# Mutating a minibinder against a Halobacteriales NUDIX protein

Target, a NUDIX domain-containing protein from Halobacteriales: MIAVSPDYCPDCGSDLSTTDFEGRDRDYCPSCERTWWRQSVPTTSVTVREADRVLLIQRSAGRDAGRWDLPAGHPEHDEPAREAVARELREETGLAVAPHDLDLVGTVLSEGPRANYRSINYRTDRAATDGEVTAGSDAADARFVPVESVRAGDVDVRNLGRLRLRDSGVLE

Starting minibinder, 67 residues: MNEELLEELSKFSRESVERLLKGAKDDYEDGFYSYEVPFKDEDGNPAPKKEALKLAIEEIEKYLASQ

Co-folded model of the target and the binder:
Amino acid sequence: MIAVSPDYCPDCGSDLSTTDFEGRDRDYCPSCERTWWRQSVPTTSVTVREADRVLLIQRSAGRDAGRWDLPAGHPEHDEPAREAVARELREETGLAVAPHDLDLVGTVLSEGPRANYRSINYRTDRAATDGEVTAGSDAADARFVPVESVRAGDVDVRNLGRLRLRDSGVLE
Amino acid sequence: MNEELLEELSKFSRESVERLLKGAKDDYEDGFYSYEVPFKDEDGNPAPKKEALKLAIEEIEKYLASQ
């Protein structure tokens, strides 16, 4: 199980071959007699609505620095997705939410050059959250933005964020 | 020209379309092809994502040039 195609066997460092397993090509280590299967990387997001506004964060770094997205992040390997969403929401925006107040609204697959990402998308209302919005140290900004501004294209939302907003009904 | 895409583009200001185009081009160059665009291959099936995004970029460019 691995997120990216390995250059060498992750267990022993030997060169890999390709084998046909159940009609698919798999990386194979002849020394370990083991196949290596690619899997998408899980990520989570949450759309927090307050009437006709939606909570967005501005990314501070990386290829999409300065662009907007939903509060989002990766669950730890042993962390339930709802708990990851609640944790990321607090870390990025200061808002607290109980995991059971999060509604699963969809999933999307986002394909990248090294890895594919599977975003598990939740929604909740501002009324179900506690606290005041404060951008976390990892975000350049965090604020509620008019839904109409997002729909008009007036907010520069990165593509994965647009896919997430479609799942939650903010975008069509 | 893809009528579905053109209809969607007409709902946005020129400035917003230019911003979407820049983002799409950056993503195409960087290998991020997961766009929901209404393009089909020569057999009528949904086009591969990379080709579909390339076609969408080209149609957006033509749209902007025609405005």
């Amino acid at each position: 199980m691995i997120a990216v195609s390995p250059d060498y066997c992750p267990d022993c460092g030997s060169d890999l071959s390709t084998t046909d397993f159940e009609g698919r090509d798999r990386d194979y280590c002849p020394s370990c007699e083991r196949t290596w299967w690619r899997q998408s990387v899980p990520t989570t997001s949450v759309t927090v609505r307050e009437a006709d506004r939606v909570l967005l964060i501005q990314r501070s770094a990386g290829r999409d620095a300065g662009r907007w997205d939903l509060p989002a992040g990766h669950p730890e390997h042993d962390e339930p997705a709802r708990e990851a969403v609640a944790r990321e929401l607090r870390e990025e925006t200061g808002l607290a939410v109980a995991p059971h107040d999060l509604d699963l609204v969809g999933t999307v697959l986002s394909e990248g050059p090294r890895a594919n990402y599977r975003s598990i998308n939740y929604r909740t209302d501002r009324a179900a959250t506690d606290g005041e919005v404060t951008a976390g140290s990892d975000a350049a900004d965090a604020r509620f933005v008019p839904v109409e501004s997002v729909r008009a294209g007036d907010v520069d939302v990165r593509n994965l964020g647009r896919l997430r907003l479609r799942d939650s009904g903010v975008l069509e | 020209m893809n009528e579905e895409l053109l209809e969607e583009l007409s709902k946005f200001s020129r400035e917003s379309v230019e911003r979407l185009l820049k983002g799409a081009k950056d993503d195409y160059e960087d290998g991020f092809y997961s766009y929901e665009v209404p393009f089909k291959d020569e057999d009528g099936n949904p086009a591969p994502k990379k080709e579909a995004l390339k076609l969408a970029i080209e149609e957006i460019e033509k749209y902007l040039a025609s405005q």

The target site combines helical residues (including A152, N159, R162 and R166), strand residues (R67 and L109 to E111) and loops (including R63, D64, P113 and D156). It offers many charges, with nonpolar patches between them.

All structures and binding effects described here were computed, not measured. Each variant was compared with the reference, the best design up to that point. The first reference was the starting binder, which had no reliably modelled position on the target and so no contacts to assign.

## K49G

This mutation removed a lysine side chain from the binder's third helix. Predicted affinity was lower, and placement remained uncertain. Glycine tends to destabilize helices, which may have contributed.

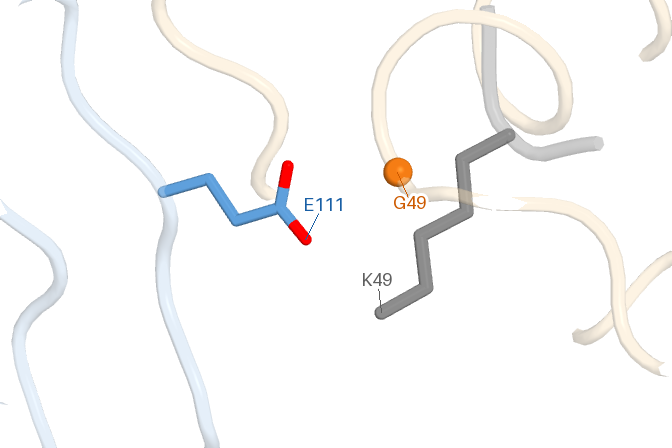
K49G near target E111, with the old side chain in gray, the new one in orange and target residues in blue. In every panel, a dashed line is a polar contact in that particular model; a bond that most other predictions lack is treated as absent in the text.

## D27M+F32S

An acid in the second helix became methionine, and a loop phenylalanine became serine. Predicted binding was weaker. With no dependable pose, neither mutation could be singled out.

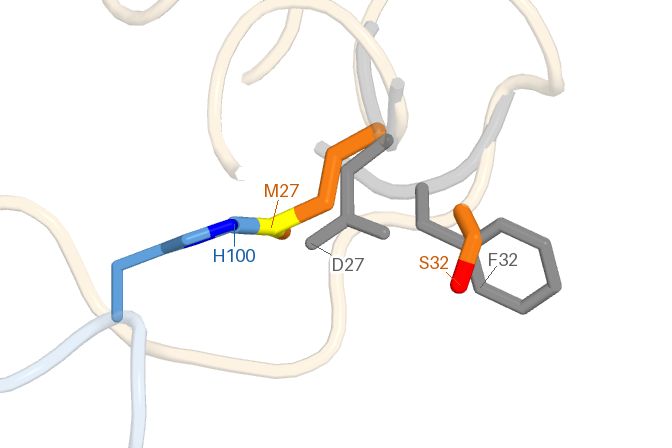
D27M+F32S near target H100, with the old binder laid onto the new pose.

## L20I+D27Y

Within the second helix, leucine became its β-branched isomer and aspartate became an aromatic. The pair lowered predicted affinity, and no settled interface emerged to explain why.

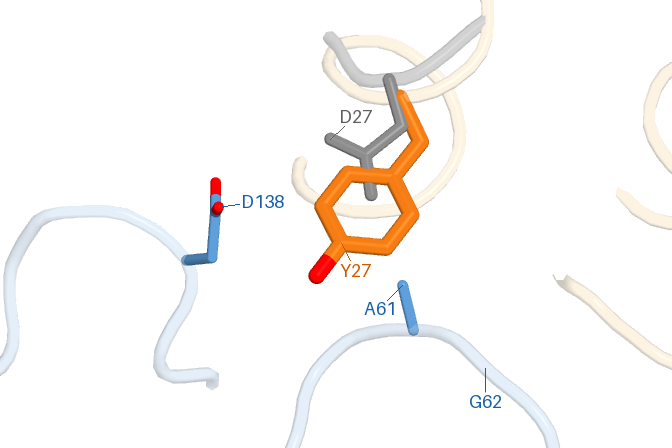
D27Y near target A61, G62 and D138, with the old binder laid onto the new pose.

## R19H+D26E

In the same helix, arginine gave way to the shorter histidine, and an acid was lengthened. Binding was predicted to be weaker, again without a trustworthy pose.

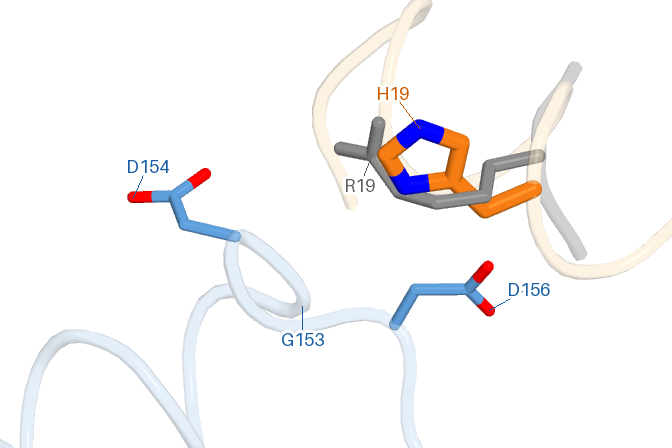
R19H near target G153, D154 and D156.

## E8M

A glutamate in the first helix became nonpolar methionine. Predicted affinity was essentially unchanged and placement stayed unresolved, so the starting design remained the reference.

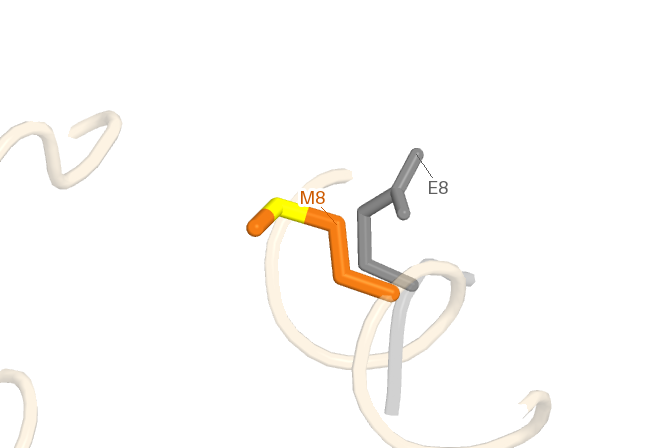
E8M, with no target residue close enough to draw.

## R19E

This mutation reversed a charge in the second helix. Predicted binding weakened. A positive charge may be useful here, though the uncertain pose could not confirm it.

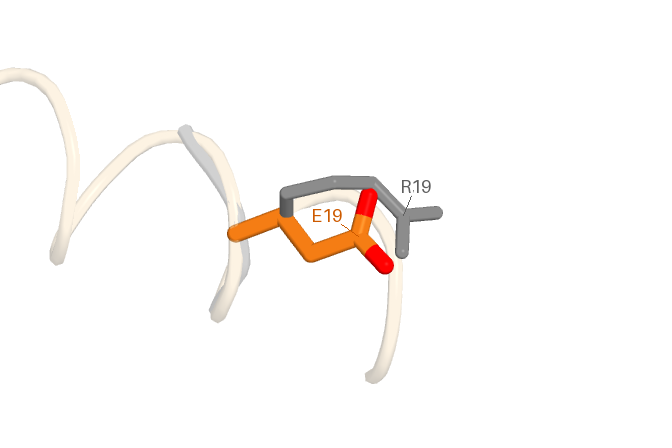
R19E, with the old binder laid onto the new pose and no target residue close enough to draw.

## E8M+A24T

Methionine at position 8 was paired with threonine in place of a second-helix alanine. Predicted affinity was higher, and this variant became the reference.

The binder now had a defined pose: T24 hydrogen-bonded to target N159, and M8 grazed target R162. Since E8M alone had been neutral, the new hydroxyl probably mattered, although A24T was never tried without it.

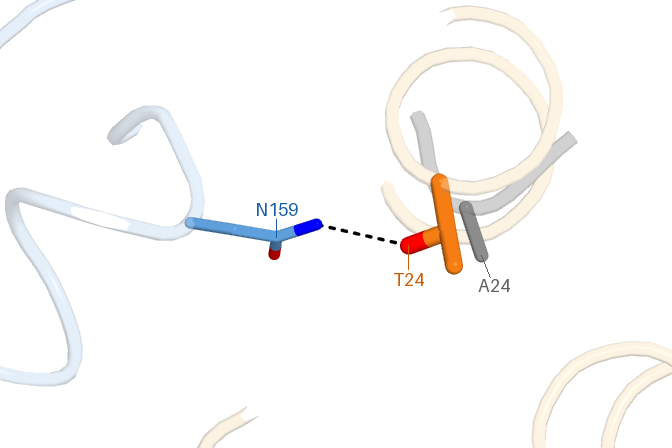
A24T beside target N159.

## F12M

The binder's loop residue F12 rested against target A152 and G153. With methionine there, predicted binding was much stronger, and the mutation was carried forward.

M12 retained the A152 contact. Binder S16 gained a hydrogen bond to the A152 backbone and binder K49 settled against target L109, while binder E36 left target L163. A flexible chain may have let the binder seat better than the rigid ring did.

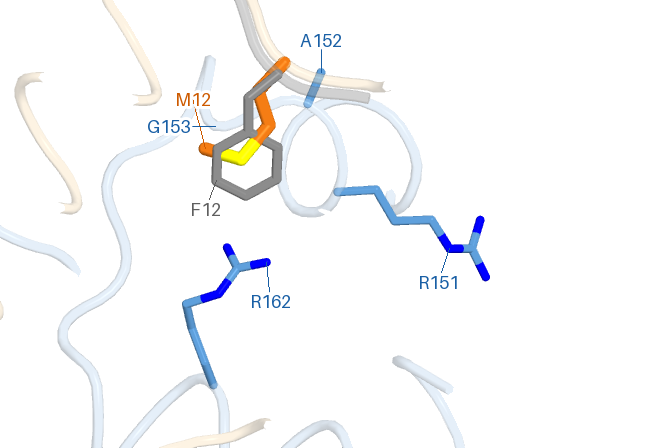
F12M with target R151, A152, G153 and R162.

## D26L

D26, in the second helix, hydrogen-bonded through its backbone to target R63. Leucine made predicted affinity much lower. The bond disappeared, leaving only a glancing contact. Although leucine has the same backbone, removing a negative charge near the arginine may have loosened the arrangement.

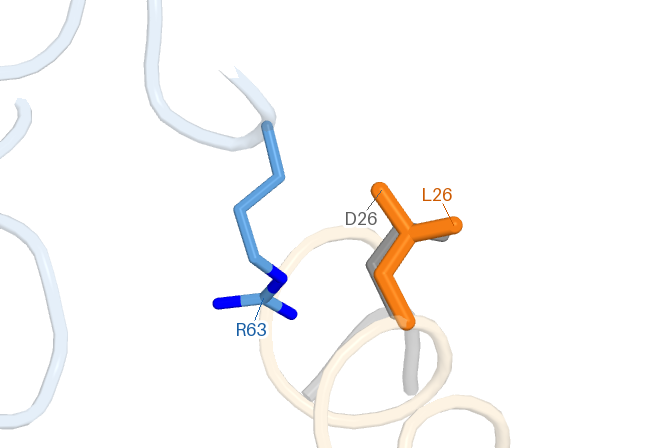
D26L beside target R63.

## D27M

Neighboring D27 formed a salt bridge with target R63 and a hydrogen bond with target N159, despite lying near the like-charged target D64. Methionine sharply weakened predicted binding, and the pose became uncertain. The carboxylate's two polar links apparently outweighed any repulsion, consistent with both earlier variants that replaced it.

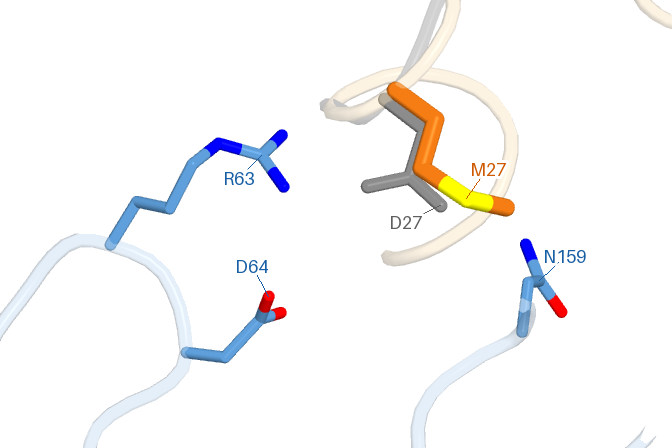
D27M with target R63, D64 and N159, the variant laid onto the earlier design's pose.

## G31S

The binder's loop residue G31 lightly brushed target E111, G112 and P113. Adding serine's small side chain brought a large drop in predicted affinity and left no reliable pose. The loop may need a backbone shape that glycine adopts most easily.

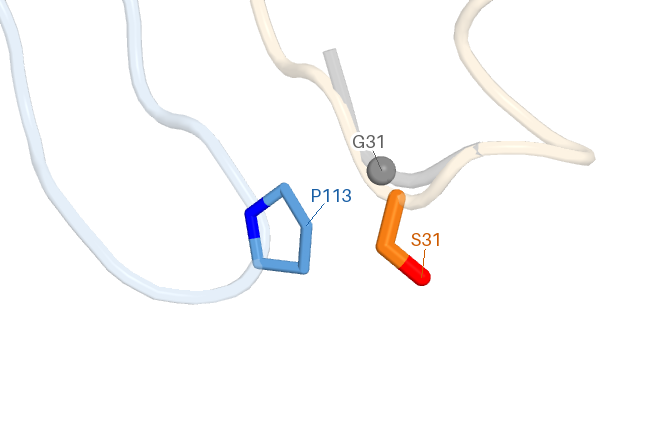
G31S near target P113.

## Y35W

Y35, further along that loop, lay against target N159. Predicted binding was about the same with tryptophan, so the reference stood.

The larger ring kept the contact. Binder K49 gained a hydrogen bond to the backbone of target L109, while binder E36 lost its packing against target R166, changes that may have offset each other.

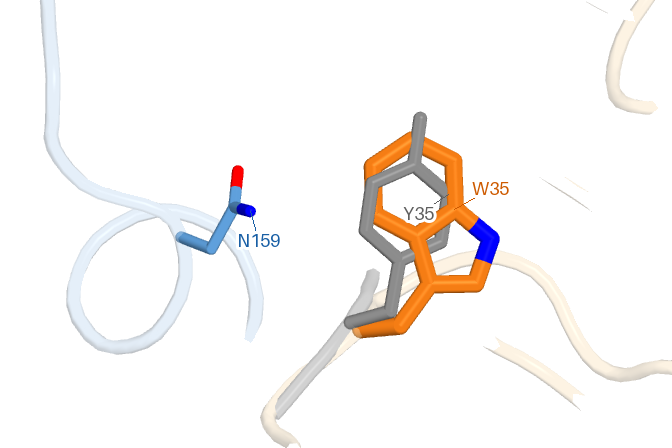
Y35W beside target N159.

## E4Y

E4, in the first helix, made a salt bridge with target R166. Tyrosine left predicted affinity roughly level and was not adopted.

Its ring packed against R166, as did binder P38, while binder E36 lost that contact. Packing along the arginine seemingly compensated for the missing charge pair.

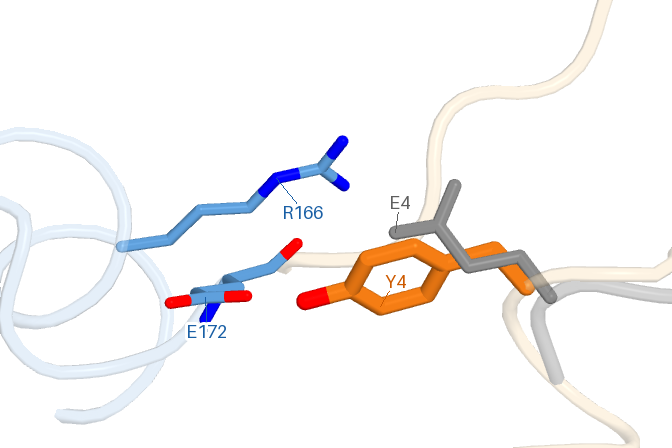
E4Y with target R166 and E172.

## Y33N

The binder's Y33 packed against target E111, and their backbones shared a hydrogen bond. With asparagine, predicted binding was far weaker and the binder could no longer be placed reliably. The ring probably helped hold the loop in register with the target's strand.

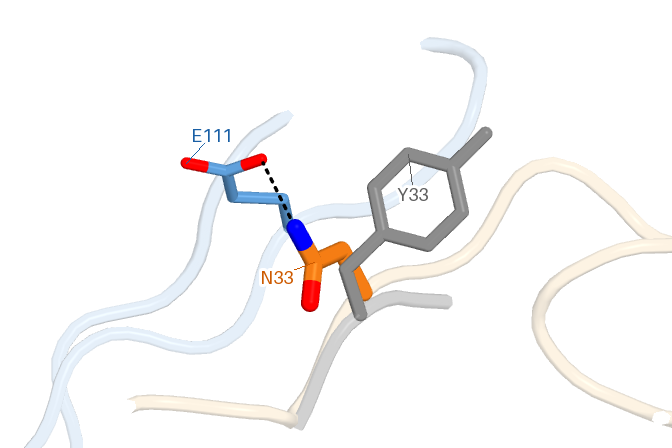
Y33N near target E111.

## Y35F

This mutation removed only the hydroxyl from the tyrosine resting on target N159. Predicted affinity rose, making this variant the new reference.

F35 still met N159, while binder E36 gained packing against target L171, and binder P38 against target R166. All three aromatics made the N159 contact, so the smallest may simply have let the loop settle best.

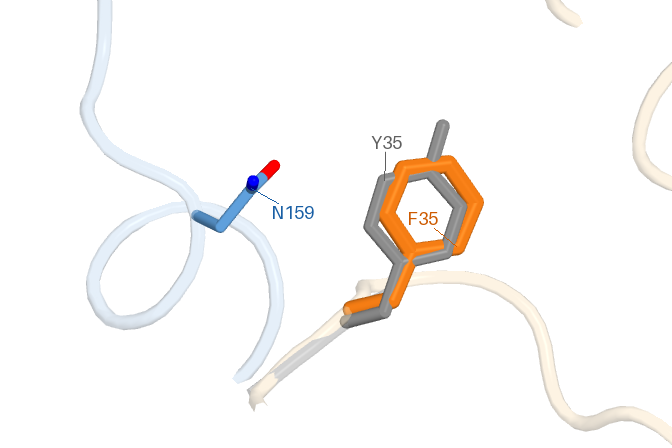
Y35F beside target N159.

## G31K

A long, charged lysine replaced the glycine that skimmed target E111 to P113. Predicted binding was much weaker.

K31 packed against P113, but binder E36 and P38 both lost their packing on target R166. Two very different side chains had now proved costly here, suggesting that the loop depends on glycine.

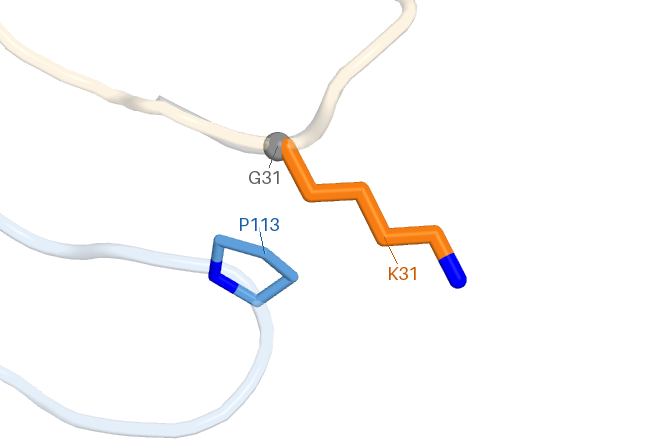
G31K beside target P113.

## K11A+R19L

K11, in the first helix, only grazed target R151 and A152. Binder R19 hydrogen-bonded to the backbone of target G153 and leaned on target D156. Replacing both made predicted affinity much lower.

A11 made no lasting contact, and L19 kept the packing but lost the hydrogen bond. Binder M12, E36 and P38 also lost packing on target A152, L171 and R166, respectively. Every variant replacing R19 had fared worse, hinting that arginine mattered, but the share due to K11A was unknown.

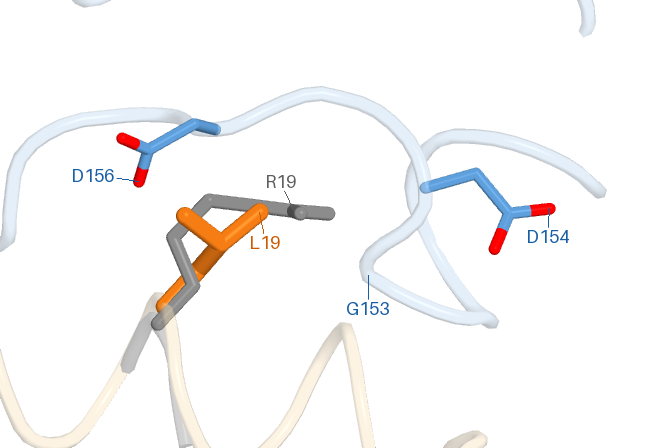
R19L with target G153, D154 and D156.

## M8W

M8, in the first helix, now packed against target R162. Tryptophan weakened predicted binding greatly. It also reached R162, but binder P38 lost contact with target R166. The bulky ring may have displaced the binder where a slimmer chain could adapt.

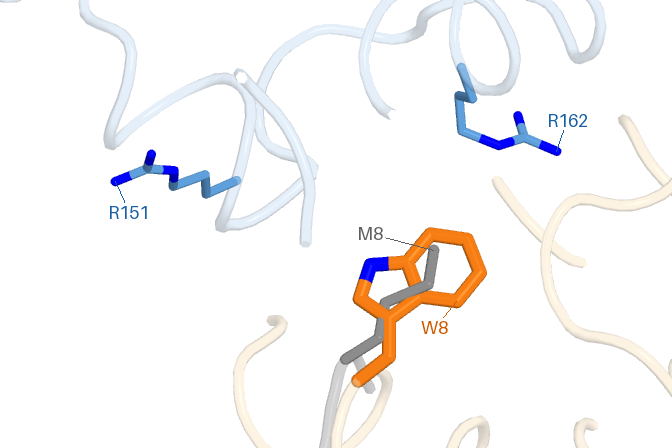
M8W with target R151 and R162.

## G23Y

G23, in the second helix, made only faint contact with target R67. Predicted affinity was far lower with tyrosine. Yet the ring packed against R67, and binder R19 gained a salt bridge with target D156. These contacts did not explain the loss; crowding is one possibility.

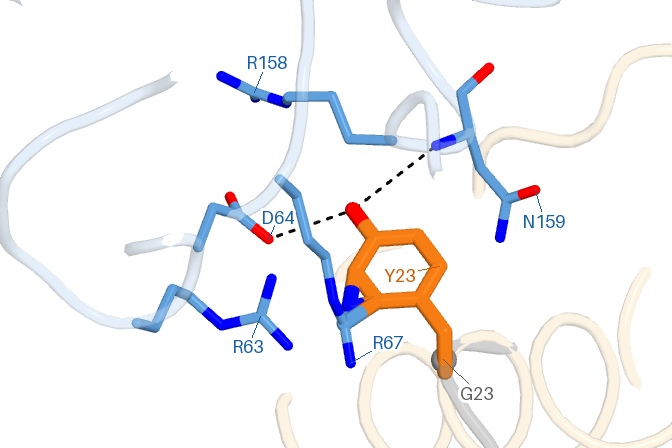
G23Y with target R63, D64, R67, R158 and N159.

## The resulting design

The best design carried E8M+F12M+A24T+Y35F. It had a well-defined modelled interface and much stronger predicted binding than the start.

Final sequence: MNEELLEMLSKMSRESVERLLKGTKDDYEDGFYSFEVPFKDEDGNPAPKKEALKLAIEEIEKYLASQ

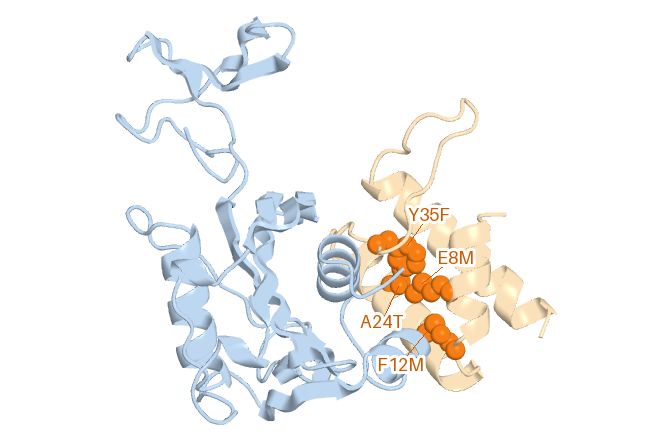
The final complex, with the target in pale blue, the binder in pale orange and side chains differing from the start as orange spheres.

## What this target wants from a binder

The predictions favor a polar network along the binder's second helix. S16 and R19 hydrogen-bonded to the target backbone around G153, and T24 and D27 to target N159. Binder D27 and D30 formed salt bridges with target R63, which also met the backbone of binder D26. Nonpolar replacements at 26 and 27 are best avoided.

For packing, they favor flexible methionines at binder positions 8 and 12, against target R162 and A152, over the aromatics compared there. The binder's loop did best with Y33 along target E111 and F35 against target N159. Its contacts also included F32 on target P113, S34 hydrogen-bonded to target S110, and E36 paired with target R162, though none of these was tested alone. Binder K49 packed on target L109 and E111, and position 4 accepted either glutamate or tyrosine against target R166.

Finally, the predictions favor keeping glycine at binder positions 23 and 31. Larger residues there could add contacts and still sharply lower predicted affinity, so a spot with little contact should not be assumed to have room to spare.